# Tuning a helical minibinder against a bacterial STAS domain protein

The target was a bacterial protein containing a STAS domain. Its binding site was formed mostly by helices, with adjoining loops and a small contribution from a strand.

Target sequence: MATNTVDFGNLTIEIQQSANEVVYRFCGEVDEHFRQREVPRIAKPNITFILEDVATFNSCGIREWIYLVREIGDLGSLRFTRCSVAMIDQINMVPDSLGKGVVESFFAPYYCGCGGEVNRLISVADSLSHLVSKHAPEFKCENCGNTLEFDALEESYFLFTEAVMPKAS

Starting binder: NSIYLDPDDPENMMKYFREKAEEILEIIEELLDDVLEAQKKGSSEADDYKRLLIRHLDLMKQFNDYAEDFKKRILKKIN

Predicted starting complex, target first:
Amino acid sequence: MATNTVDFGNLTIEIQQSANEVVYRFCGEVDEHFRQREVPRIAKPNITFILEDVATFNSCGIREWIYLVREIGDLGSLRFTRCSVAMIDQINMVPDSLGKGVVESFFAPYYCGCGGEVNRLISVADSLSHLVSKHAPEFKCENCGNTLEFDALEESYFLFTEAVMPKAS
Amino acid sequence: NSIYLDPDDPENMMKYFREKAEEILEIIEELLDDVLEAQKKGSSEADDYKRLLIRHLDLMKQFNDYAEDFKKRILKKIN
């Protein structure tokens, strides 16, 4: 198993390879320091992006991001996993940010009166019926047991599901 | 719909900006009305609507950054 790290100052990418898989783990800001041409193109049947630590995008960064996603999407089956709220917002704003990739899992913002904002991880496969109908899955607060309130607009936040599931959608 | 963001296709880019701006502004307008109504009633829902409003104002700021980039690219293309 080979591990490589690419550092762009405000963004780091950790790359781990195995026989049939490559995993790119992104952490930080996708901005003007990001240079997609310096990211190794590794062809594997399964390509995973881990995106929970992606904090922000700007116009310079997103242009480089789109090129990266297009090229990697041609190298294997690209899965976006554990997408941060910022990553989902970006996909909803500019669908090309996903390219040929498929969102497997993502965080969604919720709120509890007892503790404030909390993000919960949603698996697309496990919540398909909710996502098709643009309803946020229900979760309980781990502190007080009350049902968490979805802290975004359902029609807005789940817009990306239209791009990801064209057959059922 | 998926909108392809291609600076070499200005007609598609103009469609994207028009439609996205209308979408975001409509949401912001509705949320502002919701905040004001909830405040008038003294409802605790006012805080929920405020968080949603701030969130969409931040999305509008991000949209503006992308519009500035489009402007730069179009100006380079026609000059």

The binder had 79 residues, with an N-terminal loop followed by two helices. Structures and outcomes alike were computed, with the effect of each change inferred from a predicted complex rather than measured. Each step modified the best design so far, called the template, and was compared with it. All changes were in the binder.

## The binder's loop and helix faces

Step 1 combined Y4K and R55K. Y4, in the loop, hydrogen-bonded to target R70 and lay against R70 and D96. R55, on helix 2, formed a salt bridge with target D89 and touched A152. The variant ranked far worse, and no reliable complex was predicted. Lysine kept the charge at 55 but lacked arginine's broad guanidinium group, while position 4 lost its ring. Either could have been responsible.

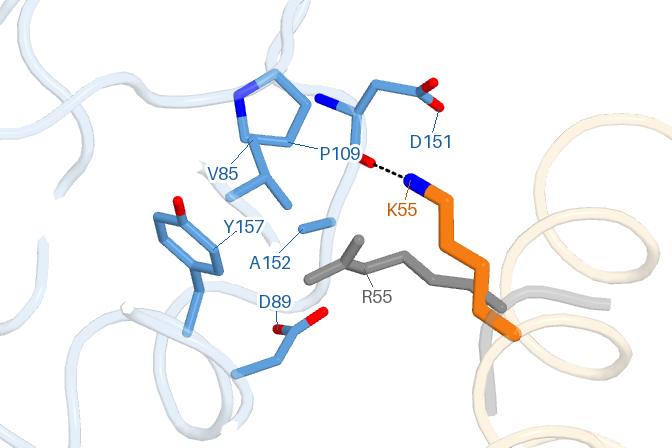
R55K beside target D89, A152 and Y157, with the old side chain in gray, the new one in orange and target residues in blue. In every panel, a dashed line is a polar contact in that particular model; the description keeps to bonds found in a majority of the models.

Step 2 paired K20Q with I78A. K20, on helix 1, donated a hydrogen bond to the backbone of target N92, whereas I78, at the end of helix 2, had no consistent target contact. The predicted effect was negative, and the binder's placement became uncertain. Glutamine may have been too short to reach N92, or alanine may have supported the fold less well.

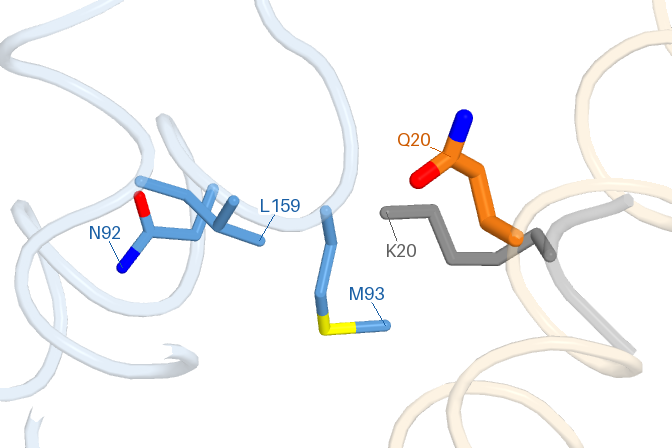
K20Q near target N92 and M93.

Step 3 made R51V and Y66W on helix 2. R51 rested on target Y111 and formed a salt bridge with D151. Y66 touched target N58, S59, I62, Q90, M93 and V94, and hydrogen-bonded to Q90. This design ranked much lower, without a dependable pose. Valine could not supply the salt bridge, and tryptophan may have crowded an already enclosed position.

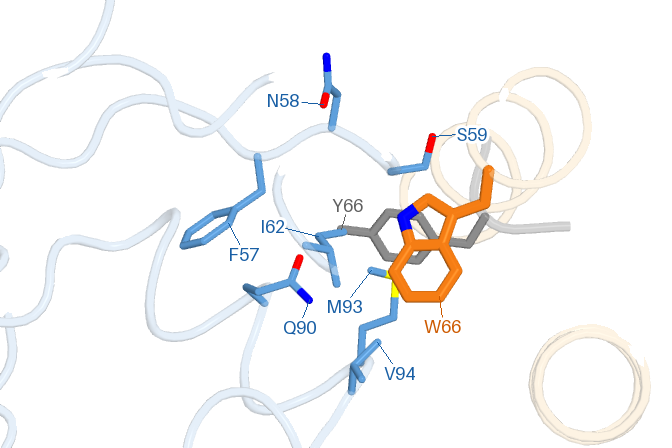
Y66W among target N58, S59, I62, Q90, M93 and V94.

In step 4 the changes were L31V and D69N. L31, on helix 1, only grazed target L153, while D69, on helix 2, touched S59 and paired with R63. The modelled interaction got much weaker, leaving no trustworthy contacts to read. Neutralizing D69 removed a charge attraction, but valine also suits helices less well than leucine, so the cause stayed open.

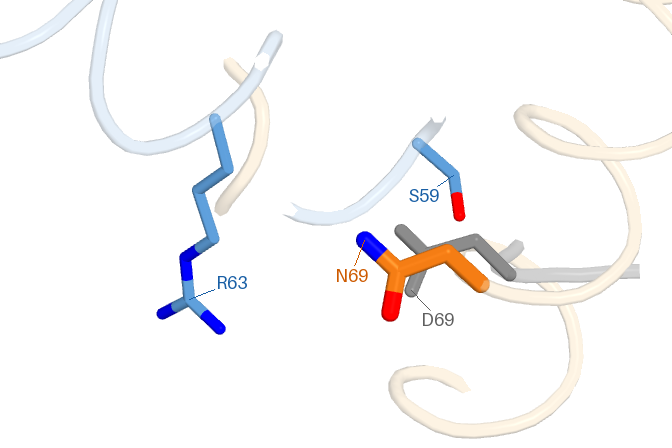
D69N next to target S59 and R63.

Step 5 introduced I24F and D65L. I24, on helix 1, made no regular contact with the target. D65, on helix 2, hydrogen-bonded to both the backbone and side chain of target S59. The pair ranked far lower and could not be placed with confidence. Leucine's side chain cannot make those bonds, and phenylalanine might have disturbed the binder's own packing.

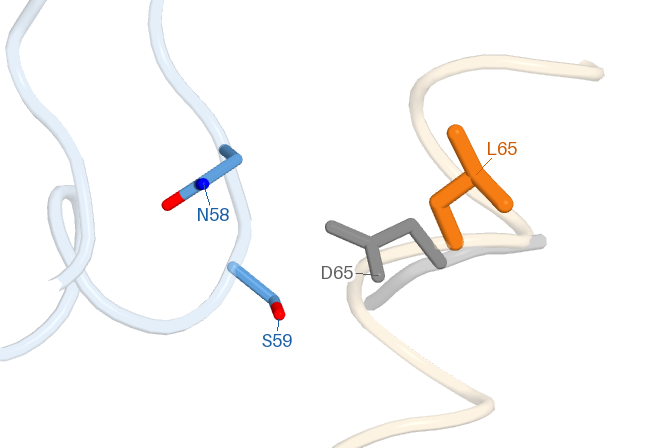
D65L beside target N58 and S59.

Step 6 tried K20R with L59F. K20 bonded to the target's N92 backbone, and binder L59, on helix 2, sat against D89 and M93. The predicted effect was strongly negative, again with no clear pose. Both replacements kept their chemical class but added bulk, perhaps more than this region could fit. After six steps, the starting design remained the template.

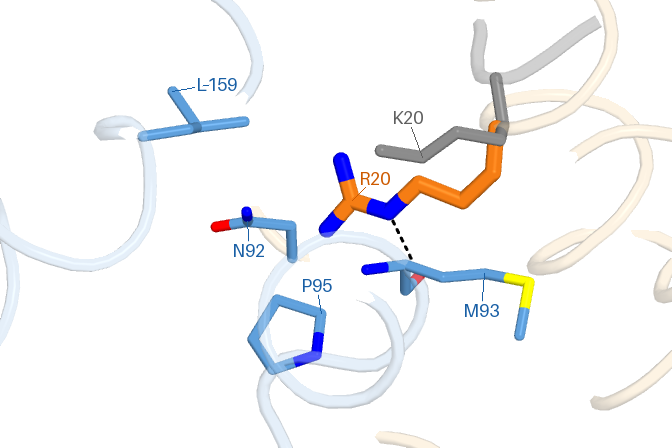
K20R near target N92, M93 and P95.

## Helix 2 along target L153, S59 and D89

Step 7 was H56Y alone, replacing a histidine that rested on target L153. It ranked worse. The tyrosine kept L153 and added packing and a hydrogen bond with S156. Elsewhere, binder L31 gained contact with L153 and Q62 bonded to the target's F57 backbone, while Y66 lost M93. These mostly added contacts did not explain the decline, and the change was dropped.

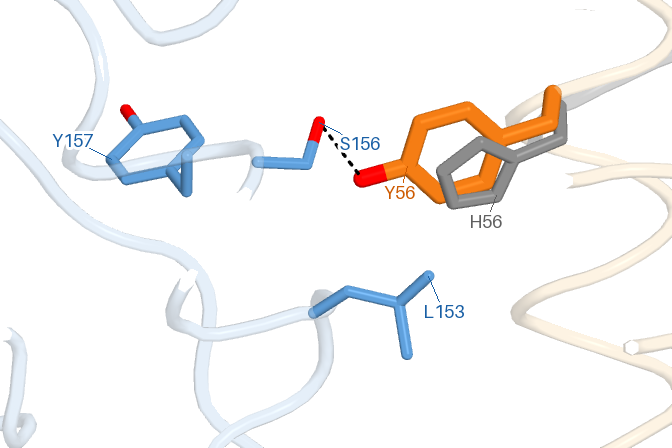
H56Y with target L153, S156 and Y157.

Step 8 combined Y66T and F70Y. Y66 had its broad set of contacts from target N58 to V94, while F70, one turn further along, had no steady partner. The design ranked higher and became the template. T66 touched only S59, and Y70 leaned on S59 and hydrogen-bonded to its backbone. Binder P7 gained target R63, I66 and Y67, although the Y4–D96, L5–V94 and K20–N92 binder–target contacts disappeared. The new hydroxyl at 70, a different fit at 66 or the resettled loop could each have helped.

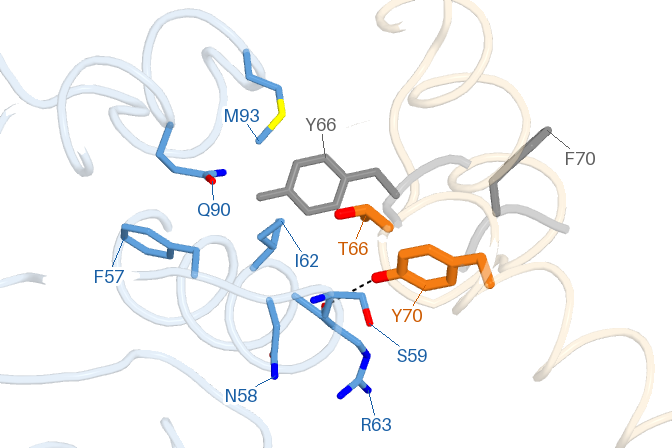
Y66T and F70Y around target N58, S59, I62 and R63.

Step 9 made L52W and T66M. L52, on helix 2, touched target A152, and T66 touched S59. The modelled interaction became much weaker, so neither was kept. Yet W52 contacted D151, A152 and L153 and hydrogen-bonded to D151, and M66 reached I62 as well as S59. Meanwhile binder P7, D8 and F17 lost target I66, Y67 and I62, respectively. The new side chains may have gained local contacts at the cost of the overall fit.

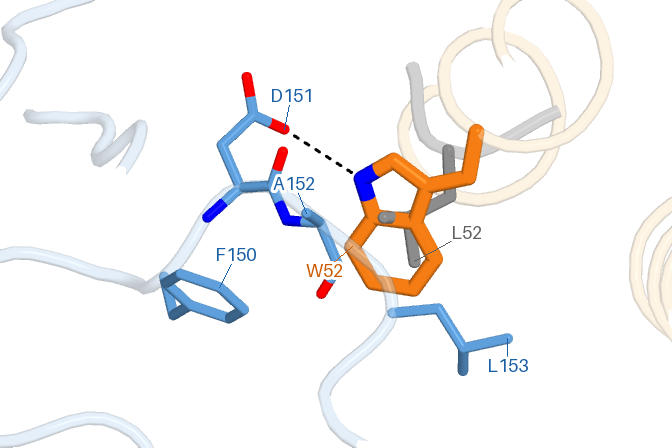
L52W beside target D151, A152 and L153.

Step 10 paired R55N with F63I. R55 bridged to target D89 and lay against A152 and Y157, while F63, on helix 2, covered M93. The result ranked far worse, with no credible binding pose. Both R55 replacements had now accompanied large drops, consistent with a need for arginine's reach toward D89. Neither was tested alone, however, and losing the ring at 63 could also have mattered.

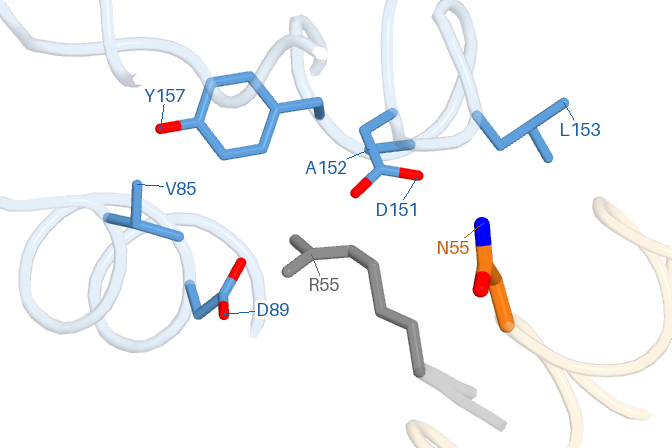
R55N near target D89, A152 and Y157.

## The target's loop from E149 to L153

Step 11 was the single change D48K, on helix 2, where the aspartate sat close to the equally negative target E149. The predicted effect was positive, and K48 was carried forward. It lay against E149, formed a salt bridge with it and hydrogen-bonded to the F150 backbone. The binder's loop also rearranged, with D8 losing its salt bridge to target R63. Lysine's charge, its longer reach or its greater helix preference could explain the gain.

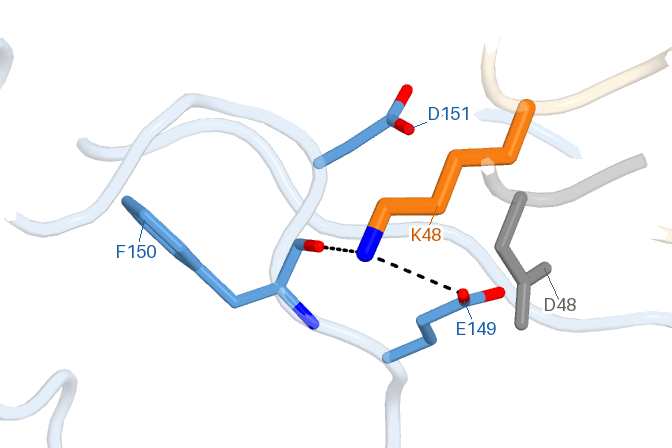
D48K with target E149, F150 and D151.

Step 12 combined I28V and H56Y. I28, on helix 1, had no persistent target contact, and H56 rested on L153. This variant ranked better, and both changes entered the template. V28 stayed clear of the target, while Y56 touched L153 and S156 and hydrogen-bonded to the L153 backbone. Binder D8 also regained its salt bridge with R63. Since H56Y had ranked lower in step 7, its value apparently depended on context: V28, the changes kept in between, or both.

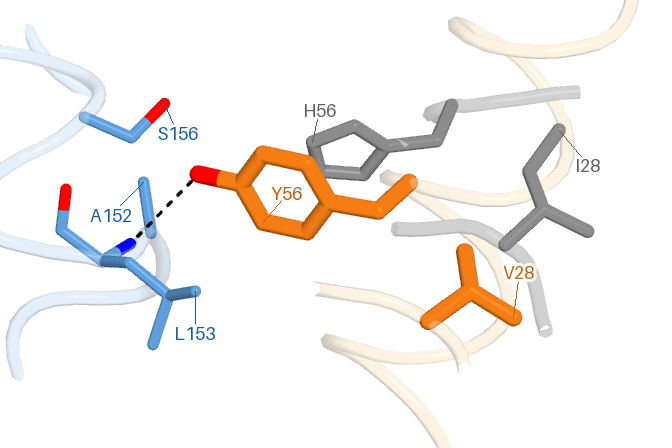
H56Y and I28V, with target A152, L153 and S156.

Step 13 tried R51I and L52W. R51 lay on target Y111 and bridged to both E149 and D151, and L52 touched D151 and A152. The design ranked much lower, and its pose was unresolved. As in step 3, a branched hydrophobic residue at 51 gave up the attraction to this acidic loop. W52 had also appeared in step 9's large drop, so both changes were plausible causes.

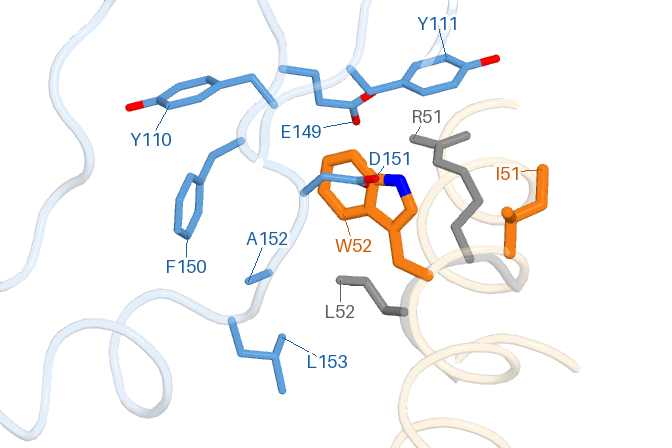
R51I and L52W laid onto the template's pose, near target Y111, E149, D151 and A152.

## Target M93 and its neighbors, and the site's edge

Step 14 made F17I and Y56N. F17, on helix 1, contacted target I62, M93 and V94. Y56 touched L153 and S156 and bonded to the L153 backbone. The modelled interaction weakened, and the template stood. I17 touched S59 instead of the hydrophobic trio, and N56 hardly reached L153. Binder L5 and P7 gained backbone hydrogen bonds, but D8 lost its bridge to target R63. Removing two rings probably left both hydrophobic patches less well covered.

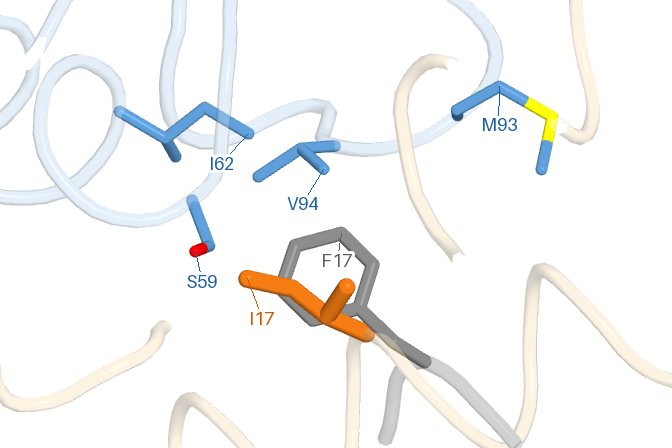
F17I near target S59, I62, M93 and V94.

Step 15 paired I24L with T66H. I24 had no steady target partner, and T66 touched only S59. The pair ranked higher and became the template. L24 reached M93, and H66 lay against N58, S59 and I62. Binder Y16 and F63 gained contact with target V94, while F17 lost it and Y70 lost its bond to the S59 backbone. Leucine may have improved the cover over M93, and histidine may have offered a compact, polar fit near S59, but their contributions were not separated.

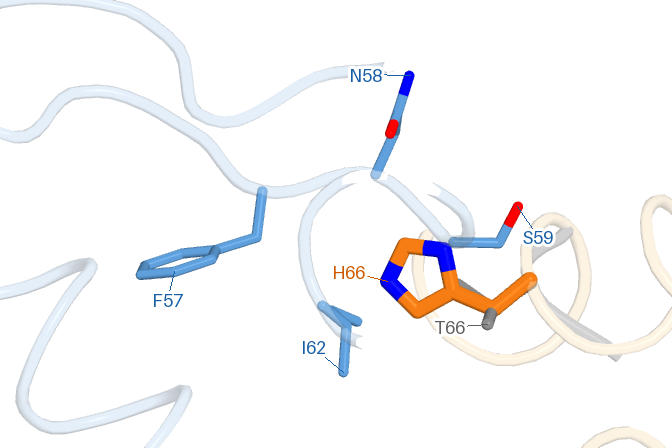
T66H with target N58, S59 and I62.

Step 16 was K48E. In this template, K48 touched target E149 but no longer formed a salt bridge with it. The ranking was essentially unchanged, and lysine was retained. E48 put a negative charge back near E149 at no evident cost. That argued against a purely electrostatic reading of step 11: lysine and glutamate are both longer and more helix-friendly than aspartate, which may have mattered more.

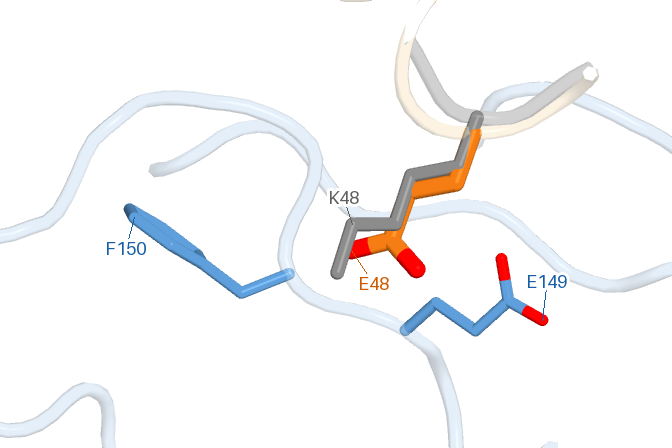
K48E beside target E149 and F150.

## The whole interface

The best design came from step 15 and carried I24L, I28V, D48K, H56Y, Y66H and F70Y. It ranked far higher than the start, and its interface was predicted with confidence.

Final binder: NSIYLDPDDPENMMKYFREKAEELLEIVEELLDDVLEAQKKGSSEADKYKRLLIRYLDLMKQFNDHAEDYKKRILKKIN

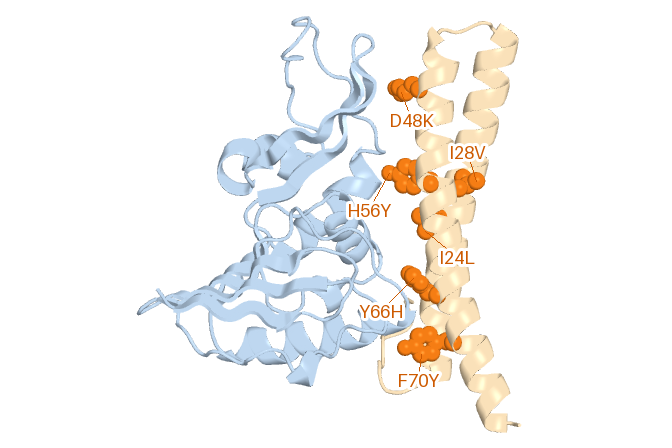
The final complex, with the target in pale blue, the binder in pale orange and side chains that differ from the start as orange spheres.

The predictions favored hydrophobic cover over target I62, M93 and V94, supplied by binder Y16, F17, L24 and F63. They also favored keeping arginine at 51, against target Y111, E149 and D151, and at 55, against D89. Near target S59, the preferred set was polar: H66, D69 and Y70, with R73 adding a hydrogen bond. Binder P7 and D8 held the loop against target R63, I66 and Y67. At the other end, L31 and Y56 covered target L153, though tyrosine's merit depended on its background. Position 48 appeared to want a longer side chain than aspartate, with either charge tolerated in the final design.

The predictions argued against replacing those two arginines, putting tryptophan at 52 or 66, adding bulk at 20 and 59, removing the rings at 17, 56 and 63, or neutralizing D65 and D69. Those warnings came from paired changes, so each remained tentative for any single position. Extra contacts alone were a poor guide to how a design ranked.